The starting design is a nanobody that lies across a largely helical face of SarZ, an HTH-type transcriptional regulator from Macrococcus. Every structure and every verdict on binding here comes from computation, with no experimental measurement behind it.

The target is: MSDGLLAIRNLQKLQSEWTTLSRKILKSYDITFPQFRVLNGMHELQASGKRMTQSMVSEHTGIDVMTLSTIIRNLENRRLIRRQESRSDTRAKNVYLTTIGLSFIEEMEPIIEQAADSFFEEFSSDLKNQFCQLY

The starting nanobody is: QWQLVESGGGLVQAGGSLRLSCTASGFTEIVYAMAWYRQTAGNEREWVAFIFRDGDIIFAKSVKGRFTISRDNAKNTVYLQMNSLKPEDTAVYYCATTALPGGSLYLKTYWGQGTPVTVSS

Co-folded model of the target and the binder:
Amino acid sequence: MSDGLLAIRNLQKLQSEWTTLSRKILKSYDITFPQFRVLNGMHELQASGKRMTQSMVSEHTGIDVMTLSTIIRNLENRRLIRRQESRSDTRAKNVYLTTIGLSFIEEMEPIIEQAADSFFEEFSSDLKNQFCQLY
Amino acid sequence: QWQLVESGGGLVQAGGSLRLSCTASGFTEIVYAMAWYRQTAGNEREWVAFIFRDGDIIFAKSVKGRFTISRDNAKNTVYLQMNSLKPEDTAVYYCATTALPGGSLYLKTYWGQGTPVTVSS
């Protein structure tokens, strides 16, 4: 068996382990990991002070526009985000975290970050750095 | 009025055991998780263990296999059994809960006052 095939099998196992751990943490907040990714990405963009649209969130998170539209609708129904029409382009809608959404993501980020740091703790610093620098 | 009261901290020799308890009173809200955190001097709080509403449990890697967590719903109490204690386990241990307070639309984390644990060599 080639080193490449073994590496792919190990990556699949790591992904499964991360999915199991993160799902347990996120269920106490009643959200999915894709929903967390959207909230986290919006938090990063909102901190930059720029107005943000669904297109900008799609580009930032790497989530396709159709999937993102569904996630945003669900998060809006939970009042974690709001959508409103842009004054400069009536076909583009601005999105932003509500006060509730901001409080929500600020509580979750350190918990998820600690879980992720612990998940990679047995890895060498060089390997962790290579992962962080892949893209 | 929400209250989380920790007890069971103290001084113990390395290799020893302690049992922490956290009793909740005055919360009538939906509790999603109860957790133990710890804080060493000069550092941020880190989570140690969660016990979720459905009974699932997670541990930080540093304590897995040495600590267990359980819940007594009749007493509204969560226990952290700490075995094989090491000097690096020395910290202030905090009980925490994630709940929806009455009238609120979002989860909040509520904290106890903390109970100090010292593990000597």

Residues are numbered sequentially along each chain, not by an antibody scheme. The binder's CDR2 loop covers the target from Leu21 to Ser28, CDR1 touches target Ser28, and CDR3 meets target Tyr29 and the helix around Phe104. Binder Trp47 and Phe50 rest on target Ile111. Each variant is built on, and compared with, the best design so far, called the template.

## Positions 53 and 54

What do R53Q and D54T do in CDR2?

Together they improve the modelled interface, and both enter the template. Binder Arg53 has no stable contact, while Gln53 grazes target Ser28. Thr54 trades the aspartate's salt bridge with target Lys27 for packing and a hydrogen bond on that serine. The pose also shifts, and neither change can be credited alone.

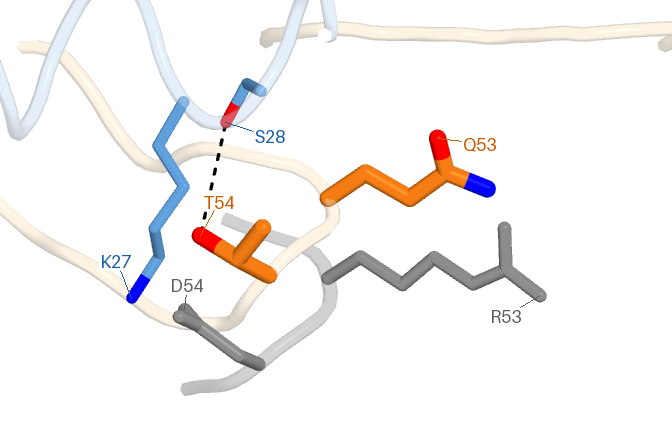
R53Q and D54T beside target Lys27 and Ser28, with old side chains gray, new ones orange and target residues blue. These views use one predicted model apiece and draw its polar contacts as dashes; a bond that most other predictions lack is treated as absent in the text.

## Positions 107 and 108

How does CDR3 respond to L107Y with K108I?

The modelled interface deteriorates sharply, so the template stays. Binder Leu107 packs against target Tyr29, Phe104 and Glu107, whereas Lys108 hardly reaches the target. The variant cannot be placed reliably; tyrosine may be too bulky for the leucine's site.

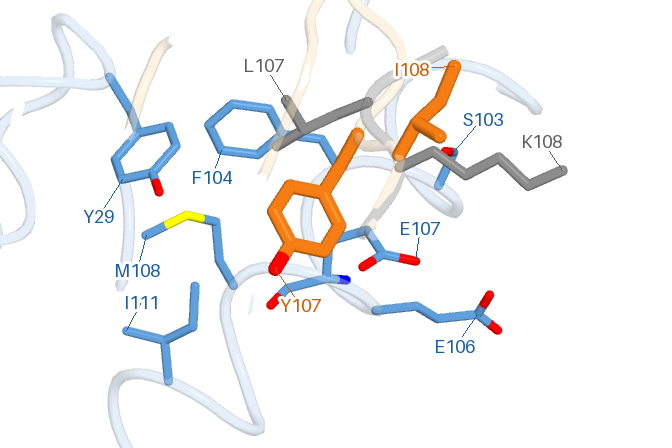
L107Y and K108I laid onto the template's pose, near target Tyr29, Phe104 and Glu107.

## Positions 50 and 57

What follows from F50M and I57V in CDR2?

The pair is predicted to be helpful and is carried forward. Binder Met50 lies against target Ile111, as the phenylalanine does, and neither residue at 57 makes a lasting contact. Binder Tyr32 regains a contact with target Ser28. Flexible methionine may fit the helix more easily, though its effect is not isolated.

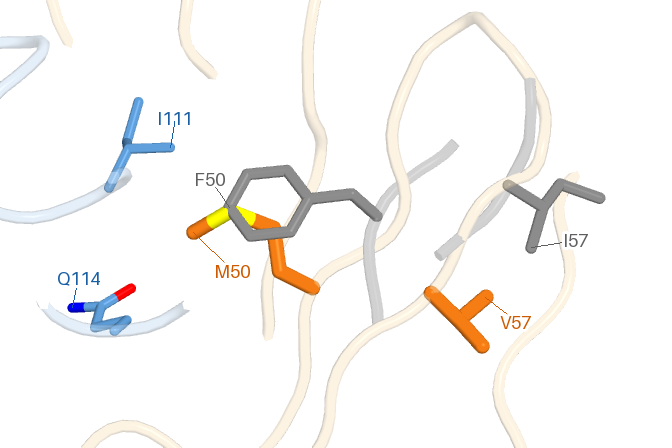
F50M and I57V with target Ile111 and Gln114.

## Position 56

What happens when D56V removes a CDR2 charge?

The modelled interface improves, and Val56 joins the template. Binder Asp56, by now in a salt bridge with target Lys24, gives way to a valine resting on target Lys24 and Ile25. Binder Thr54 gains a hydrogen bond to the lysine's backbone. A nonpolar group probably suits the surface formed by the isoleucine and the lysine's hydrocarbon stem.

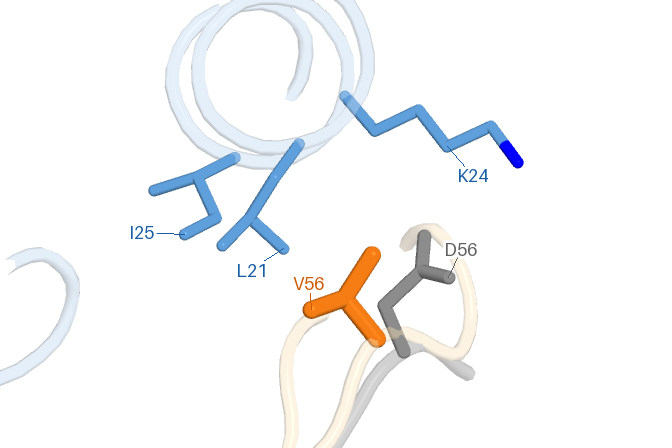
D56V with target Leu21, Lys24 and Ile25.

## Positions 53 and 106

How does Q53A fare alongside Y106R?

These changes are predicted to be harmless but bring no gain, so neither is kept. Alanine, like glutamine, only brushes target Ser28. In CDR3, Arg106 keeps the tyrosine's contact with target Ile100 but loses its packing and hydrogen bond on Thr99. A hydrogen bond gained between binder Thr54 and target Ser28 may compensate.

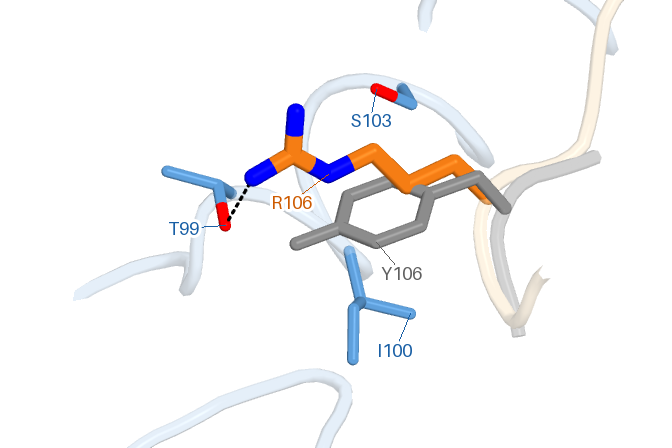
Y106R with target Thr99, Ile100 and Ser103.

## Positions 53 and 54 again

What if Q53S accompanies T54D?

The modelled interface is about the same, and the template stands. Binder Ser53 turns a glancing contact with target Ser28 into a hydrogen bond. Asp54 still leans on target Lys24, but lacks threonine's bond to that backbone and its contact with target Lys27. Gains and losses plausibly cancel.

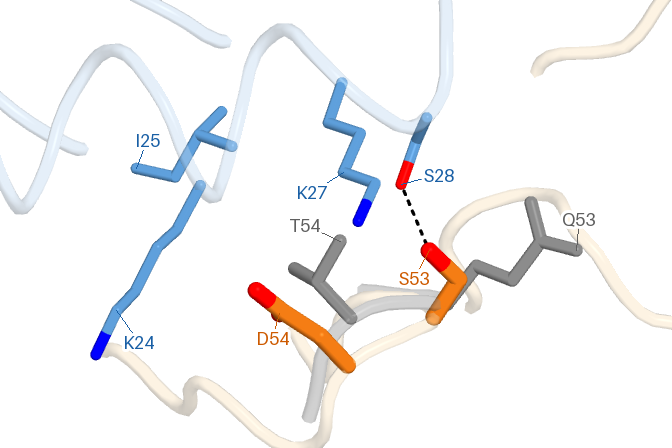
Q53S and T54D with target Lys24, Lys27 and Ser28.

## Positions 50 and 52

What comes of M50Y with F52M?

This combination is predicted to be very harmful and is dropped. Binder Tyr50 keeps target Ile111 and adds Gln114. However, where binder Phe52 spans target Ile25, Tyr29 and Ile111, Met52 reaches only Ile25, and binder Val56 and Ile58 lose contacts too. Either the missing ring at 52 or the added bulk at 50 could unsettle CDR2.

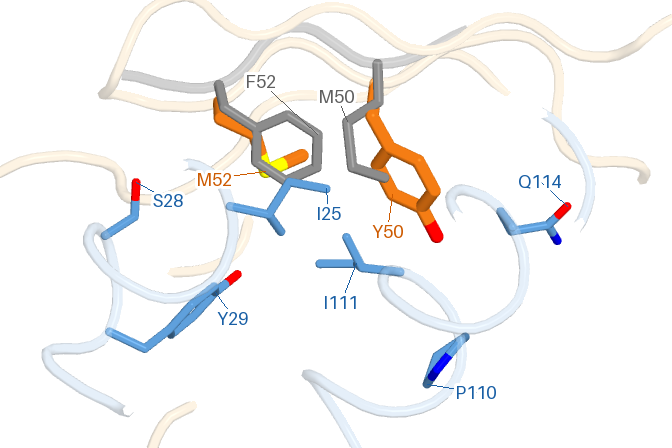
M50Y and F52M with target Ile25, Tyr29, Ile111 and Gln114.

## Positions 52 and 109

Where do F52I and T109S lead?

The modelled interface deteriorates, leaving the template as it is. Binder Ile52 holds target Ile25 but loses Tyr29 and Ile111. In CDR3, Ser109 still hydrogen-bonds to target Glu107, without the backbone bond that threonine makes. Isoleucine seems too short to bridge the helices, though both changes may contribute.

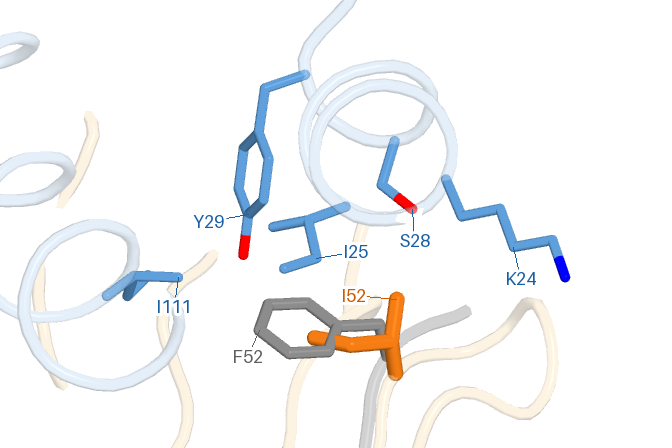
F52I with target Ile25, Tyr29 and Ile111.

## Positions 98 and 107

What do T98N and L107G do to CDR3?

They are predicted to be severely harmful, and neither is adopted. Binder Asn98 preserves threonine's packing on target Tyr29 and adds hydrogen bonds to Tyr29 and Glu107. Glycine gives up the leucine's seat among target Tyr29, Phe104, Glu107 and Met108, and binder Leu105 and Tyr106 also lose contacts. The new polar bonds apparently cannot replace that packing.

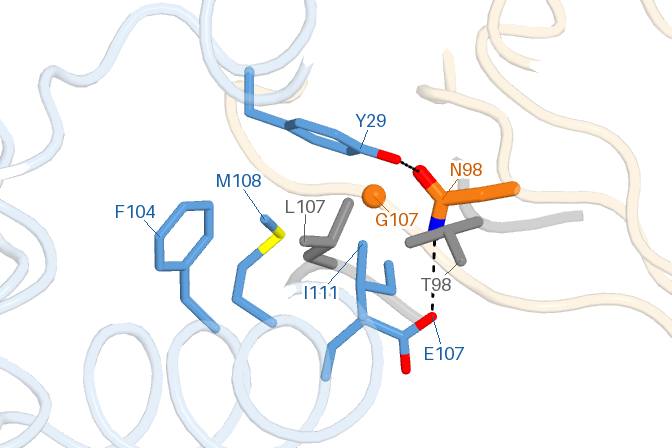
T98N and L107G with target Tyr29, Phe104, Glu107 and Met108.

## Positions 105 and 106

How about L105F with Y106P?

The modelled interface deteriorates, so the template is unchanged. Binder Phe105 extends the leucine's contact with target Ile100 to Leu80 and Phe104. Pro106 merely skims target Ser103, losing tyrosine's packing on Thr99 and Ile100 and its hydrogen bond to Thr99. Proline may also constrain the loop, but the two effects are not separated here.

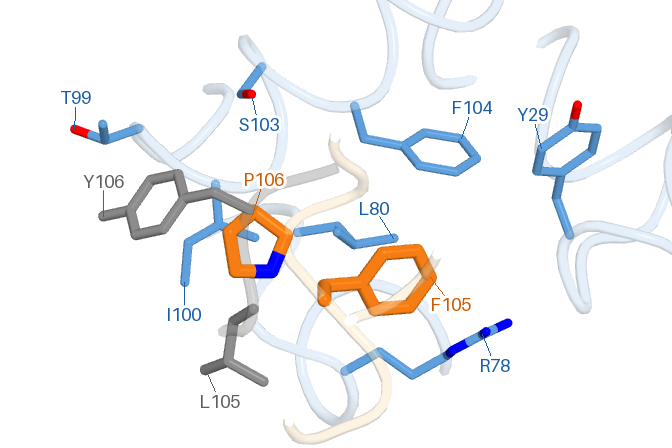
L105F and Y106P with target Leu80, Thr99, Ile100 and Phe104.

## Positions 52 and 98

What is the effect of F52D and T98S?

The pair is predicted to be highly harmful and is set aside. In the template, binder Phe52 and Thr98 both press on target Tyr29; the variant has no dependable pose to compare. The likeliest cause is the charged aspartate, placed where a ring lies against nonpolar target Ile25 and Ile111.

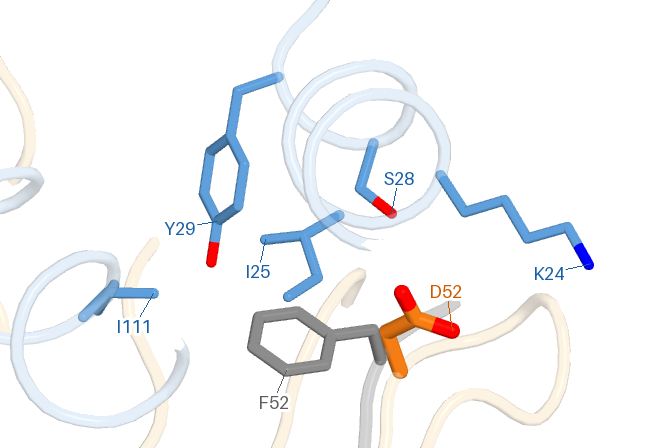
F52D laid onto the template's pose, near target Ile25, Tyr29 and Ile111.

## Positions 32 and 108

Do Y32V in CDR1 and K108G in CDR3 matter?

The modelled interface deteriorates, and both are left out. Binder Val32 meets target Ser28 and Tyr29 just as the tyrosine does, and position 108 stays on the fringe of target Glu107. The contacts do not explain this result.

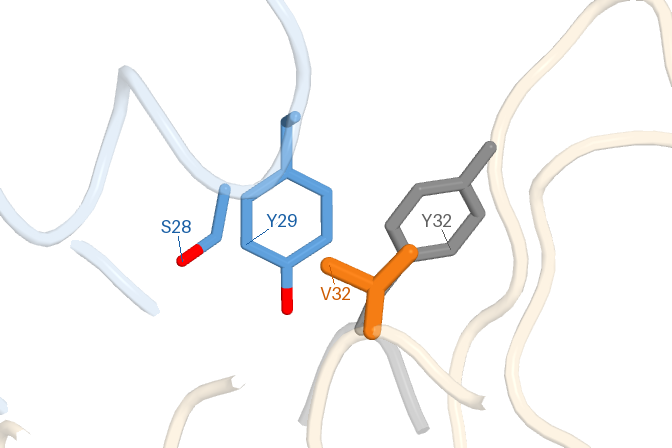
Y32V with target Ser28 and Tyr29.

## Positions 106 and 107

What if Y106Q and L107N put amides into CDR3?

The modelled interface deteriorates greatly, and the template is retained. Binder Tyr106 and Leu107 lie along the target helix from Thr99 to Met108, but their replacements yield no trustworthy pose. Polar amides are probably poor substitutes on its nonpolar patches.

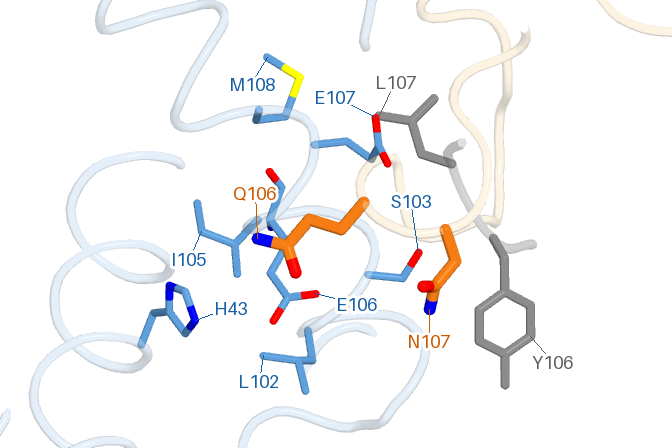
Y106Q and L107N laid onto the template's pose, near target Ser103, Glu107 and Met108.

## Position 29

What does E29F do in CDR1?

It is predicted to be helpful and becomes part of the template. Neither glutamate nor phenylalanine holds a steady contact with the target. Elsewhere, backbone hydrogen bonds appear from binder Val31 to target Ser28, and from binder Ala33 and Thr98 to target Tyr29, while binder Tyr32, Phe52 and Val56 shed some packing. The effect looks indirect, perhaps through the shape of CDR1.

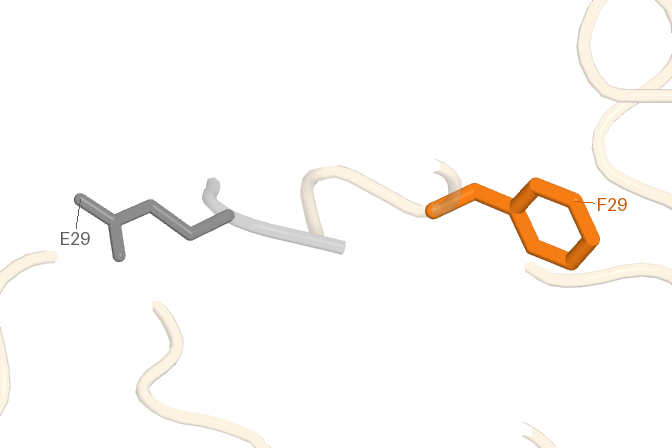
E29F with the old binder laid onto the new pose and no target residue close enough to draw.

## Position 105

How does L105F behave alone?

It is predicted to be very harmful, so the template keeps its leucine. Binder Leu105 sits against target Ile100, whereas Phe105 only grazes that residue, Arg78, Arg79, Leu80 and Phe104. Binder Val31, Ala33 and Tyr37 lose hydrogen bonds to the target. The ring does pack in the earlier variant with Y106P, yet both variants fall short, suggesting that its bulk disturbs the wider fit.

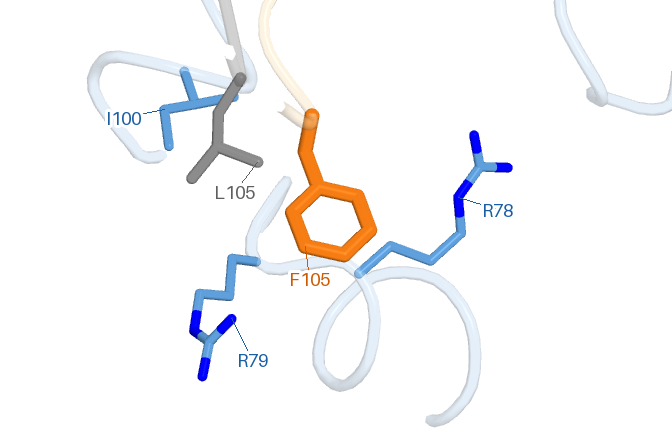
L105F with target Arg78, Arg79 and Ile100.

## The design and its site

The best design overall is: QWQLVESGGGLVQAGGSLRLSCTASGFTFIVYAMAWYRQTAGNEREWVAMIFQTGVVIFAKSVKGRFTISRDNAKNTVYLQMNSLKPEDTAVYYCATTALPGGSLYLKTYWGQGTPVTVSS

It carries E29F, F50M, R53Q, D54T, D56V and I57V. Its interface is modelled with confidence and improves greatly on the start.

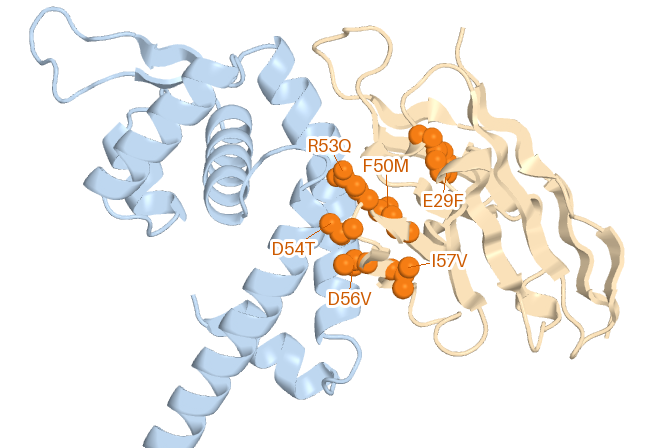
The whole final complex, with the target pale blue, the binder pale orange and side chains that differ from the start as orange spheres.

The predictions favor a nonpolar core: binder Leu107 among target Tyr29, Phe104 and Met108, an aromatic Phe52 bridging target Ile25 and Ile111, and a flexible Met50 on Ile111. A small nonpolar Val56 suits target Leu21 and Lys24, while binder Leu105 and Tyr106 cover target Ile100, and binder Trp47 and Ile58 meet target Gln114.

Around that core, they favor backbone hydrogen bonds to target Ser28 and Tyr29, apparently encouraged by binder Phe29, and hydrogen bonds from binder Thr109 to target Glu107. Binder positions 53, 54 and 106 accept some variety. The predictions argue against phenylalanine at 105 and, on the evidence of paired changes, against proline at 106, removing the ring at 52, or making 107 bulkier, smaller or polar.